Side-chain recognition between a nanobody and a phage tail terminator protein

The target is a phage tail terminator family protein from Apilactobacillus, possibly a single domain of it: MFIKLILDELYRVFGANITIYRENVKEGFEEPSFFVPSPTLMSKSELGNKYKTNYSYQIIYFPHADHINDDIEDASMLFNYGFLNLGNYTVHNKNMTQSDNALVFTFDLYGLVIPKEDDIKMESLQDRS

The starting design is a nanobody of 122 residues: QVQLQESGGGLVQAGGSLRLSCAAAGRTDSVNAMGWFRQAPGKEREFVGTMYLAVGLTYYADSVKGRFIISRDNAKNTVYLQMNSLKPEDTAVYYCAAKLGLGTPESYYQYWGQGTQVTVSS

In silico complex, binder last:
Amino acid sequence: MFIKLILDELYRVFGANITIYRENVKEGFEEPSFFVPSPTLMSKSELGNKYKTNYSYQIIYFPHADHINDDIEDASMLFNYGFLNLGNYTVHNKNMTQSDNALVFTFDLYGLVIPKEDDIKMESLQDRS
Amino acid sequence: QVQLQESGGGLVQAGGSLRLSCAAAGRTDSVNAMGWFRQAPGKEREFVGTMYLAVGLTYYADSVKGRFIISRDNAKNTVYLQMNSLKPEDTAVYYCAAKLGLGTPESYYQYWGQGTQVTVSS
């Protein structure tokens, strides 16, 4: 599971004092914050006792309520200039759209190798500083 | 805890140049952006420009675009403000500031230096 690479890149690009949710929050997300849902499997093929996989990832940014458009513009620029590589993987097909006063950022990672018996999901992370 | 120290202020004639430095110490790995503000006597403090450190993206107030340039020395955790074509209205105390996340320029800058005086004579 490669979600840690994404979370680490978020902290690097946006700073260590950001709030990141991995799960939906019934009472809503604090603002500003990031939501990183589980990725979408695009394809999977066997490679011995492992899988070679391709995934589509989504990050949703909820801006500060007082400055929605300016915050989204800033976040868009940081995603565009910052998310180039995740470890040894190149980020592909970056796309950004604004929906309901949030920024939706999507991208693809190709060739992720996962052990057939080791499908560990990362737990949700919260900013603790 | 982030500590900021400005230096490089002084007296310069109109049309001249001056370079300010801001050295950062402490937990600098959490800093998202470092920026410059200024305050002239009897006026509100105003935004000058900022640099988002991870990607090197800069943003400037309209009043200084094309004249002021923000740069940095990654090895020294130092950000610079190169001020060119200085005018008497640039006279102010210049403050370095740091923020840890996204947000409005001034309200999200959590750490501030003590300021350094810049005086531009005609």

All structures and binding outcomes here are computed predictions, not measurements. Numbering runs sequentially along each chain and follows no antibody scheme.

All three of the nanobody's binding loops (CDRs) meet the target. In CDR1, Asn32 lies against target Phe14. In CDR2, Tyr52 and Leu57 rest on a helical stretch bearing Asp74, Met77 and Leu78, while Ala54 reaches target Arg12. In CDR3, Leu100 touches target Asn17, Leu102 meets Phe14 and Tyr61, and Tyr108 meets His64. Each variant is made from, and compared with, the best design so far, called the baseline.

Variant 1. Y52K replaces a tyrosine that hydrogen-bonds to target Asp74 and touches Leu78, and L102Q replaces a leucine lying against target Phe14 and Tyr61. If both are introduced, binding is predicted to weaken, so neither is kept. No reliable pose emerges. Lost nonpolar contact is a plausible cause, but the two effects cannot be separated.

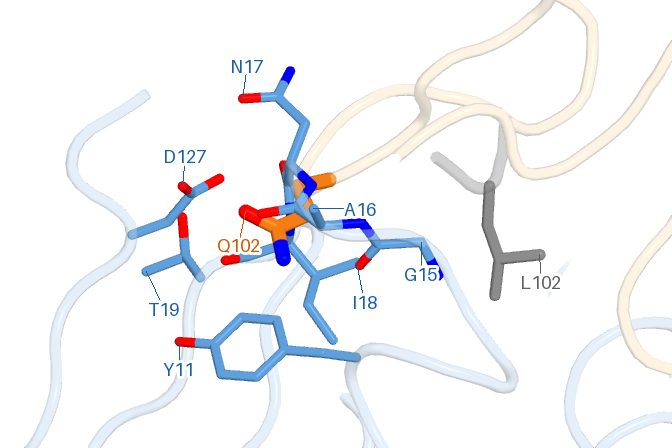
L102Q, laid onto the earlier pose near target Gly15, Ala16 and Asn17, with the old side chain gray, the new one orange and target residues blue. Only one of the repeated predictions is pictured each time, with dashes for its possible hydrogen bonds; the discussion ignores those that don't recur across predictions.

Variant 2. N32Q lengthens an amide side chain that touches target Phe14 and hydrogen-bonds to its backbone. Predicted affinity is roughly maintained, and the baseline stands. The variant's placement is uncertain, so contacts cannot explain the result.

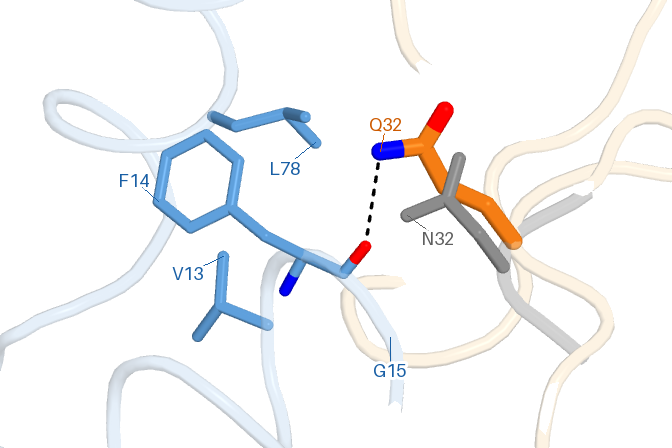
N32Q beside target Val13, Phe14, Gly15 and Leu78.

Variant 3. Y52H alters the ring facing target Asp74 and Leu78, while Y108W enlarges the one that touches and hydrogen-bonds to target His64. According to the model, the pair likely diminishes binding, and it is dropped. Neither new ring can be placed with confidence, leaving the cause open.

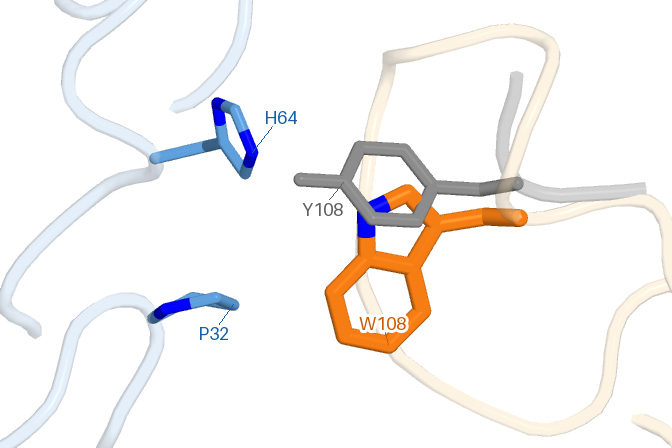
Y108W, laid onto the earlier pose near target Pro32 and His64.

Variant 4. Y52H alone changes the partner of target Asp74 and Leu78. The model suggests that affinity remains about where it was, and the baseline keeps tyrosine. Histidine preserves the hydrogen bond and touches both residues, while binder Tyr59 gains a bond to Asp74. The loss in variant 3 therefore probably involves Y108W, alone or in combination.

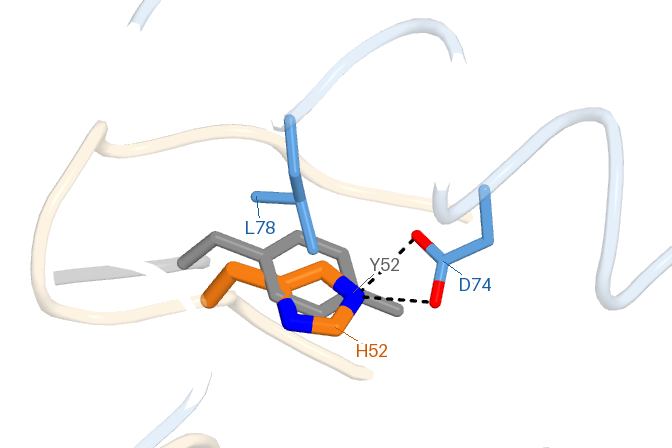
Y52H beside target Asp74 and Leu78.

Variant 5. L57F replaces the leucine on target Met77, and Y108L removes the tyrosine bonded to target His64. With both in place, binding is expected to stay about the same, and neither is retained. Phe57 spans target Met77 and Tyr81, whereas Leu108 only grazes Asp71. A gain may offset a loss, or both may matter little.

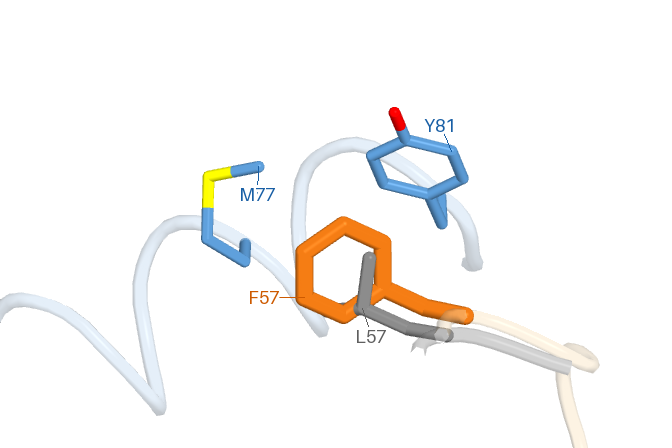
L57F beside target Met77 and Tyr81.

Variant 6. N32L replaces the asparagine bonded to the backbone of target Phe14. Computed affinity increases, and this variant becomes the baseline. Leucine gives up the hydrogen bond but still lies against Phe14. A nonpolar side chain probably suits this aromatic neighbor because it sheds water more cheaply than an amide does.

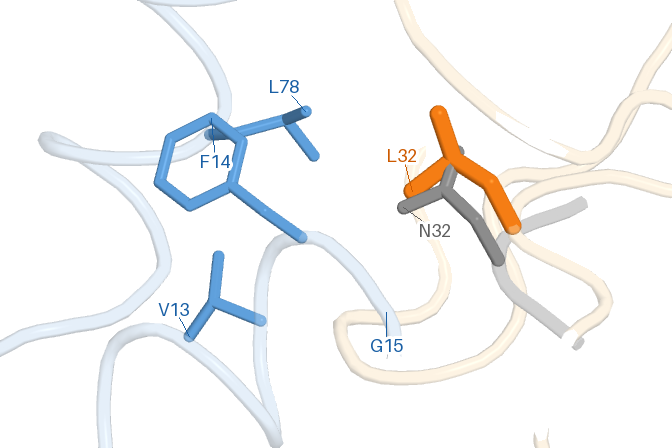
N32L beside target Val13, Phe14, Gly15 and Leu78.

Variant 7. Y52W enlarges the ring at target Asp74 and Leu78, and L102A shortens a leucine now touching target Phe14, Tyr61, Ala75 and Leu78. By the model's account, the pair likely diminishes binding greatly, and it is discarded. There is no dependable pose. Crowding at position 52 or a cavity at 102 could each be responsible.

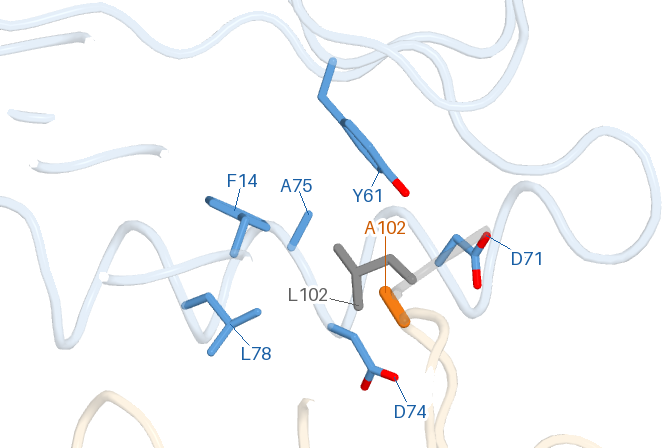
L102A among target Phe14, Tyr61, Ala75 and Leu78.

Variant 8. P105A replaces a CDR3 proline resting on target His67, and Y108H replaces a tyrosine that now lacks a steady partner. The model puts affinity higher than before, and both substitutions enter the baseline. His108 touches and hydrogen-bonds to His67, while Ala105 merely brushes target Asp70. Binder Leu32 also reaches target Leu78, and target Asp74 gains packing from Tyr52 and a salt bridge from Lys99. The loop may settle more favorably, though neither substitution can be credited alone.

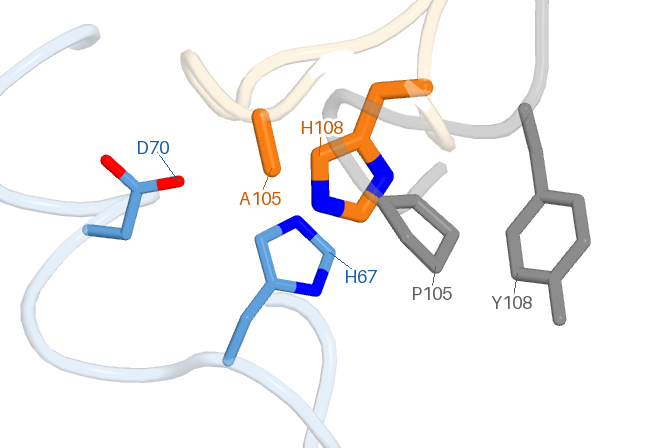
Y108H and P105A beside target His67 and Asp70.

Variant 9. Y52L puts a branched aliphatic side chain in place of the ring that bonds to target Asp74 and lies against it and Leu78. If it is introduced, binding is predicted to weaken sharply, so tyrosine stays. No trustworthy pose results. Since histidine is tolerated in variant 4, the site may prefer a flat ring with a polar group.

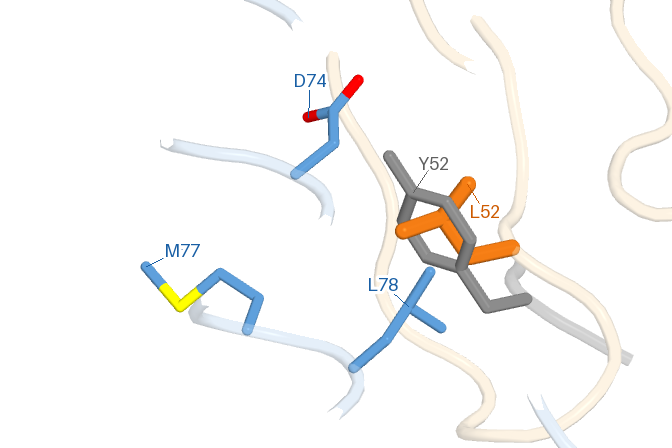
Y52L beside target Asp74, Met77 and Leu78.

Variant 10. T104R replaces a CDR3 threonine that touches target Asp70 and hydrogen-bonds to it through both backbone and side chain. Predicted affinity increases greatly, giving a new baseline. Arg104 still touches Asp70 and forms salt bridges with target Asp70, Glu73 and Asp74. Its long, positive side chain appears well matched to this acidic helical surface. Elsewhere, binder Asp29 gains a backbone hydrogen bond with target Ala16 and Leu100 regains target Asn17, while the contacts recently added by Leu32, Tyr52 and Lys99 lapse.

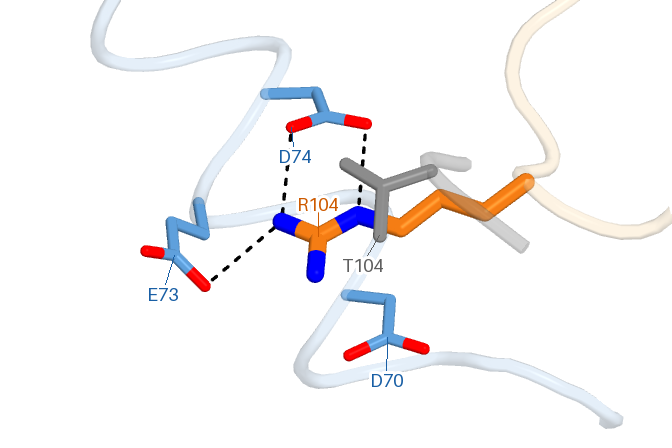
T104R beside target Asp70, Glu73 and Asp74.

Variant 11. A54L enlarges an alanine that sits against target Arg12 and Val13 and bonds to Arg12 through its backbone. The model indicates that this likely diminishes binding severely, and alanine is retained. Leucine touches the same residues but loses the hydrogen bond. Binder Val55 shifts from target Val13 to Leu78 and, despite some new packing elsewhere, the contacts of Asp29 and Leu100 with target Ala16 and Asn17 disappear. The added bulk seems to displace a closely fitting loop.

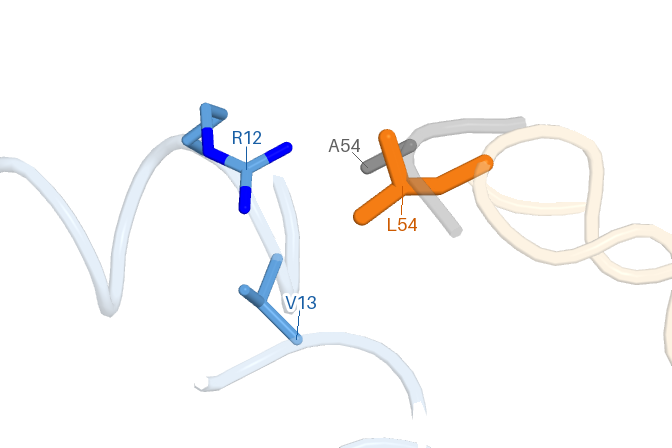
A54L beside target Arg12 and Val13.

Variant 12. Y52V shortens the side chain that bonds to target Asp74 and touches Leu78. The model suggests that this leaves affinity far lower than before, and the baseline is unchanged. Valine reaches Leu78 but cannot make the hydrogen bond, and binder Ala54 loses its packing against target Arg12. As with leucine, an aliphatic group seems a poor substitute for the ring.

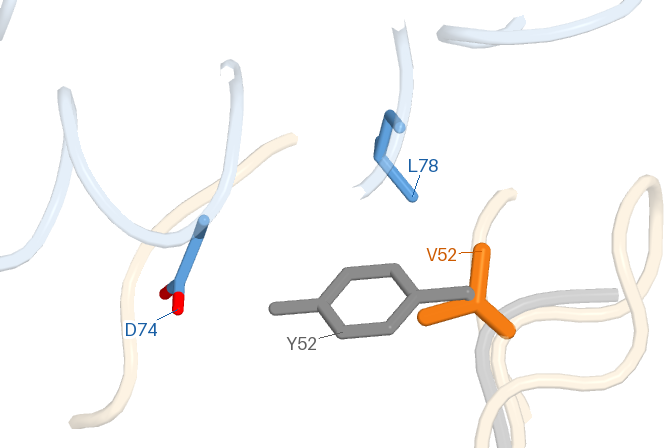
Y52V beside target Asp74 and Leu78.

Variant 13. D29N neutralizes the CDR1 residue whose backbone pairs with target Ala16, and R104G removes the side chain bridging target Asp70, Glu73 and Asp74. With both introduced, binding is expected to weaken greatly, and neither is kept. Neither new residue holds a steady contact, and binder Leu100 leaves target Asn17 while Leu102 regains Phe14. Variant 10 points to the lost salt bridges as a likely cause, though D29N may contribute.

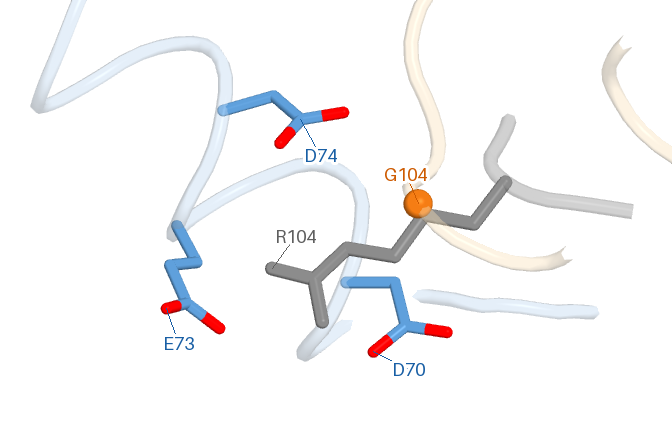
R104G beside target Asp70, Glu73 and Asp74.

Variant 14. L32R places a charged side chain where leucine rests on target Phe14. Computed affinity decreases steeply relative to the baseline, so leucine remains. The pose is unresolved, but burying a long, charged group against a largely nonpolar patch would plausibly be costly.

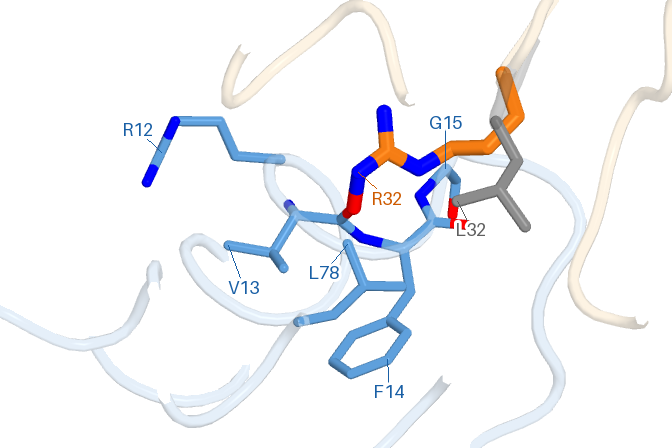
L32R near target Arg12, Val13, Phe14 and Leu78.

Variant 15. S30L replaces a CDR1 serine that only skims target Gly15, Ala16 and Asn17, and L57R replaces a leucine now on target Met77 and Tyr81. According to the model, the pair likely enhances binding, and both are carried forward. Leu30 settles against Ala16 and Asn17, and Arg57 keeps both of leucine's partners. Binder Tyr52 exchanges its bond to target Asp74 for contact with Met77, and Val55 moves from target Val13 to Leu78. Fuller packing may explain the gain, but each substitution's share is unknown.

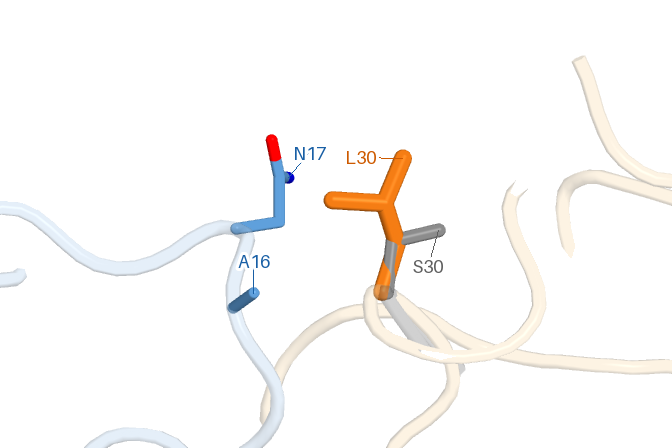
S30L beside target Ala16 and Asn17.

Variant 16. Y52H recurs, with the tyrosine now lying on target Met77 and Leu78. The model places affinity lower than before, and tyrosine is kept. Histidine touches both residues, but binder Val55 loses Leu78. Histidine may suffice when the ring bonds to Asp74, as in variant 4, yet offer too little surface when its role is mainly packing.

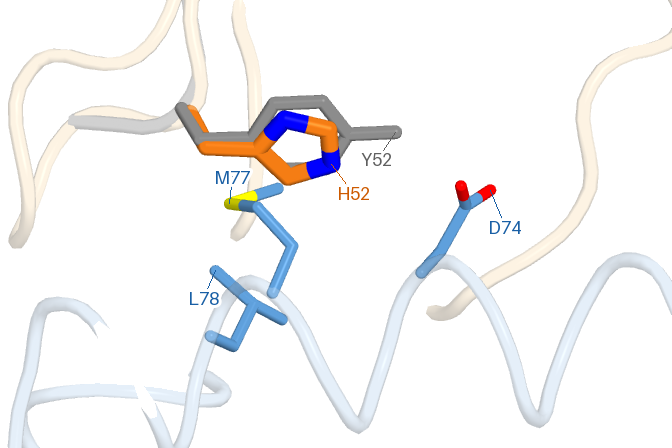
Y52H beside target Asp74, Met77 and Leu78.

The best design is variant 15, which carries S30L, N32L, L57R, T104R, P105A and Y108H. Its interface is modelled with confidence, and its predicted binding is far better than that of the starting design.

Its sequence is: QVQLQESGGGLVQAGGSLRLSCAAAGRTDLVLAMGWFRQAPGKEREFVGTMYLAVGRTYYADSVKGRFIISRDNAKNTVYLQMNSLKPEDTAVYYCAAKLGLGRAESHYQYWGQGTQVTVSS

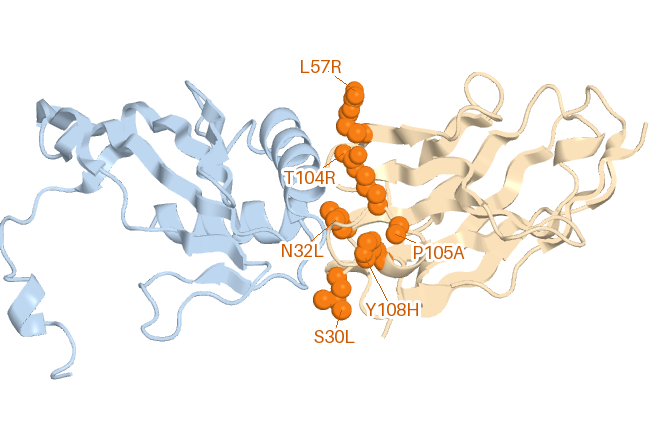
The final complex, with the target pale blue, the binder pale orange and the side chains that differ from the start as orange spheres.

Against this target, the predictions favor a positive charge at the acidic patch and close packing beside it. Binder position 104 is best served by arginine, which spans target Asp70, Glu73 and Asp74. Position 52 favors tyrosine over target Met77 and Leu78, position 32 favors leucine on target Phe14, and position 54 favors the small alanine against target Arg12 and Val13.

Support is less direct for binder His108 at target His67, Leu30 at Ala16 and Asn17, Arg57 at Met77 and Tyr81, and Leu102 at Tyr61 and Ala75, because these positions, like 105, change only in pairs. The predictions argue against aliphatic replacements at 52, histidine there in the final setting, bulk at 54 and arginine at 32. More tentatively, they disfavor trimming the side chains at 102 and 104.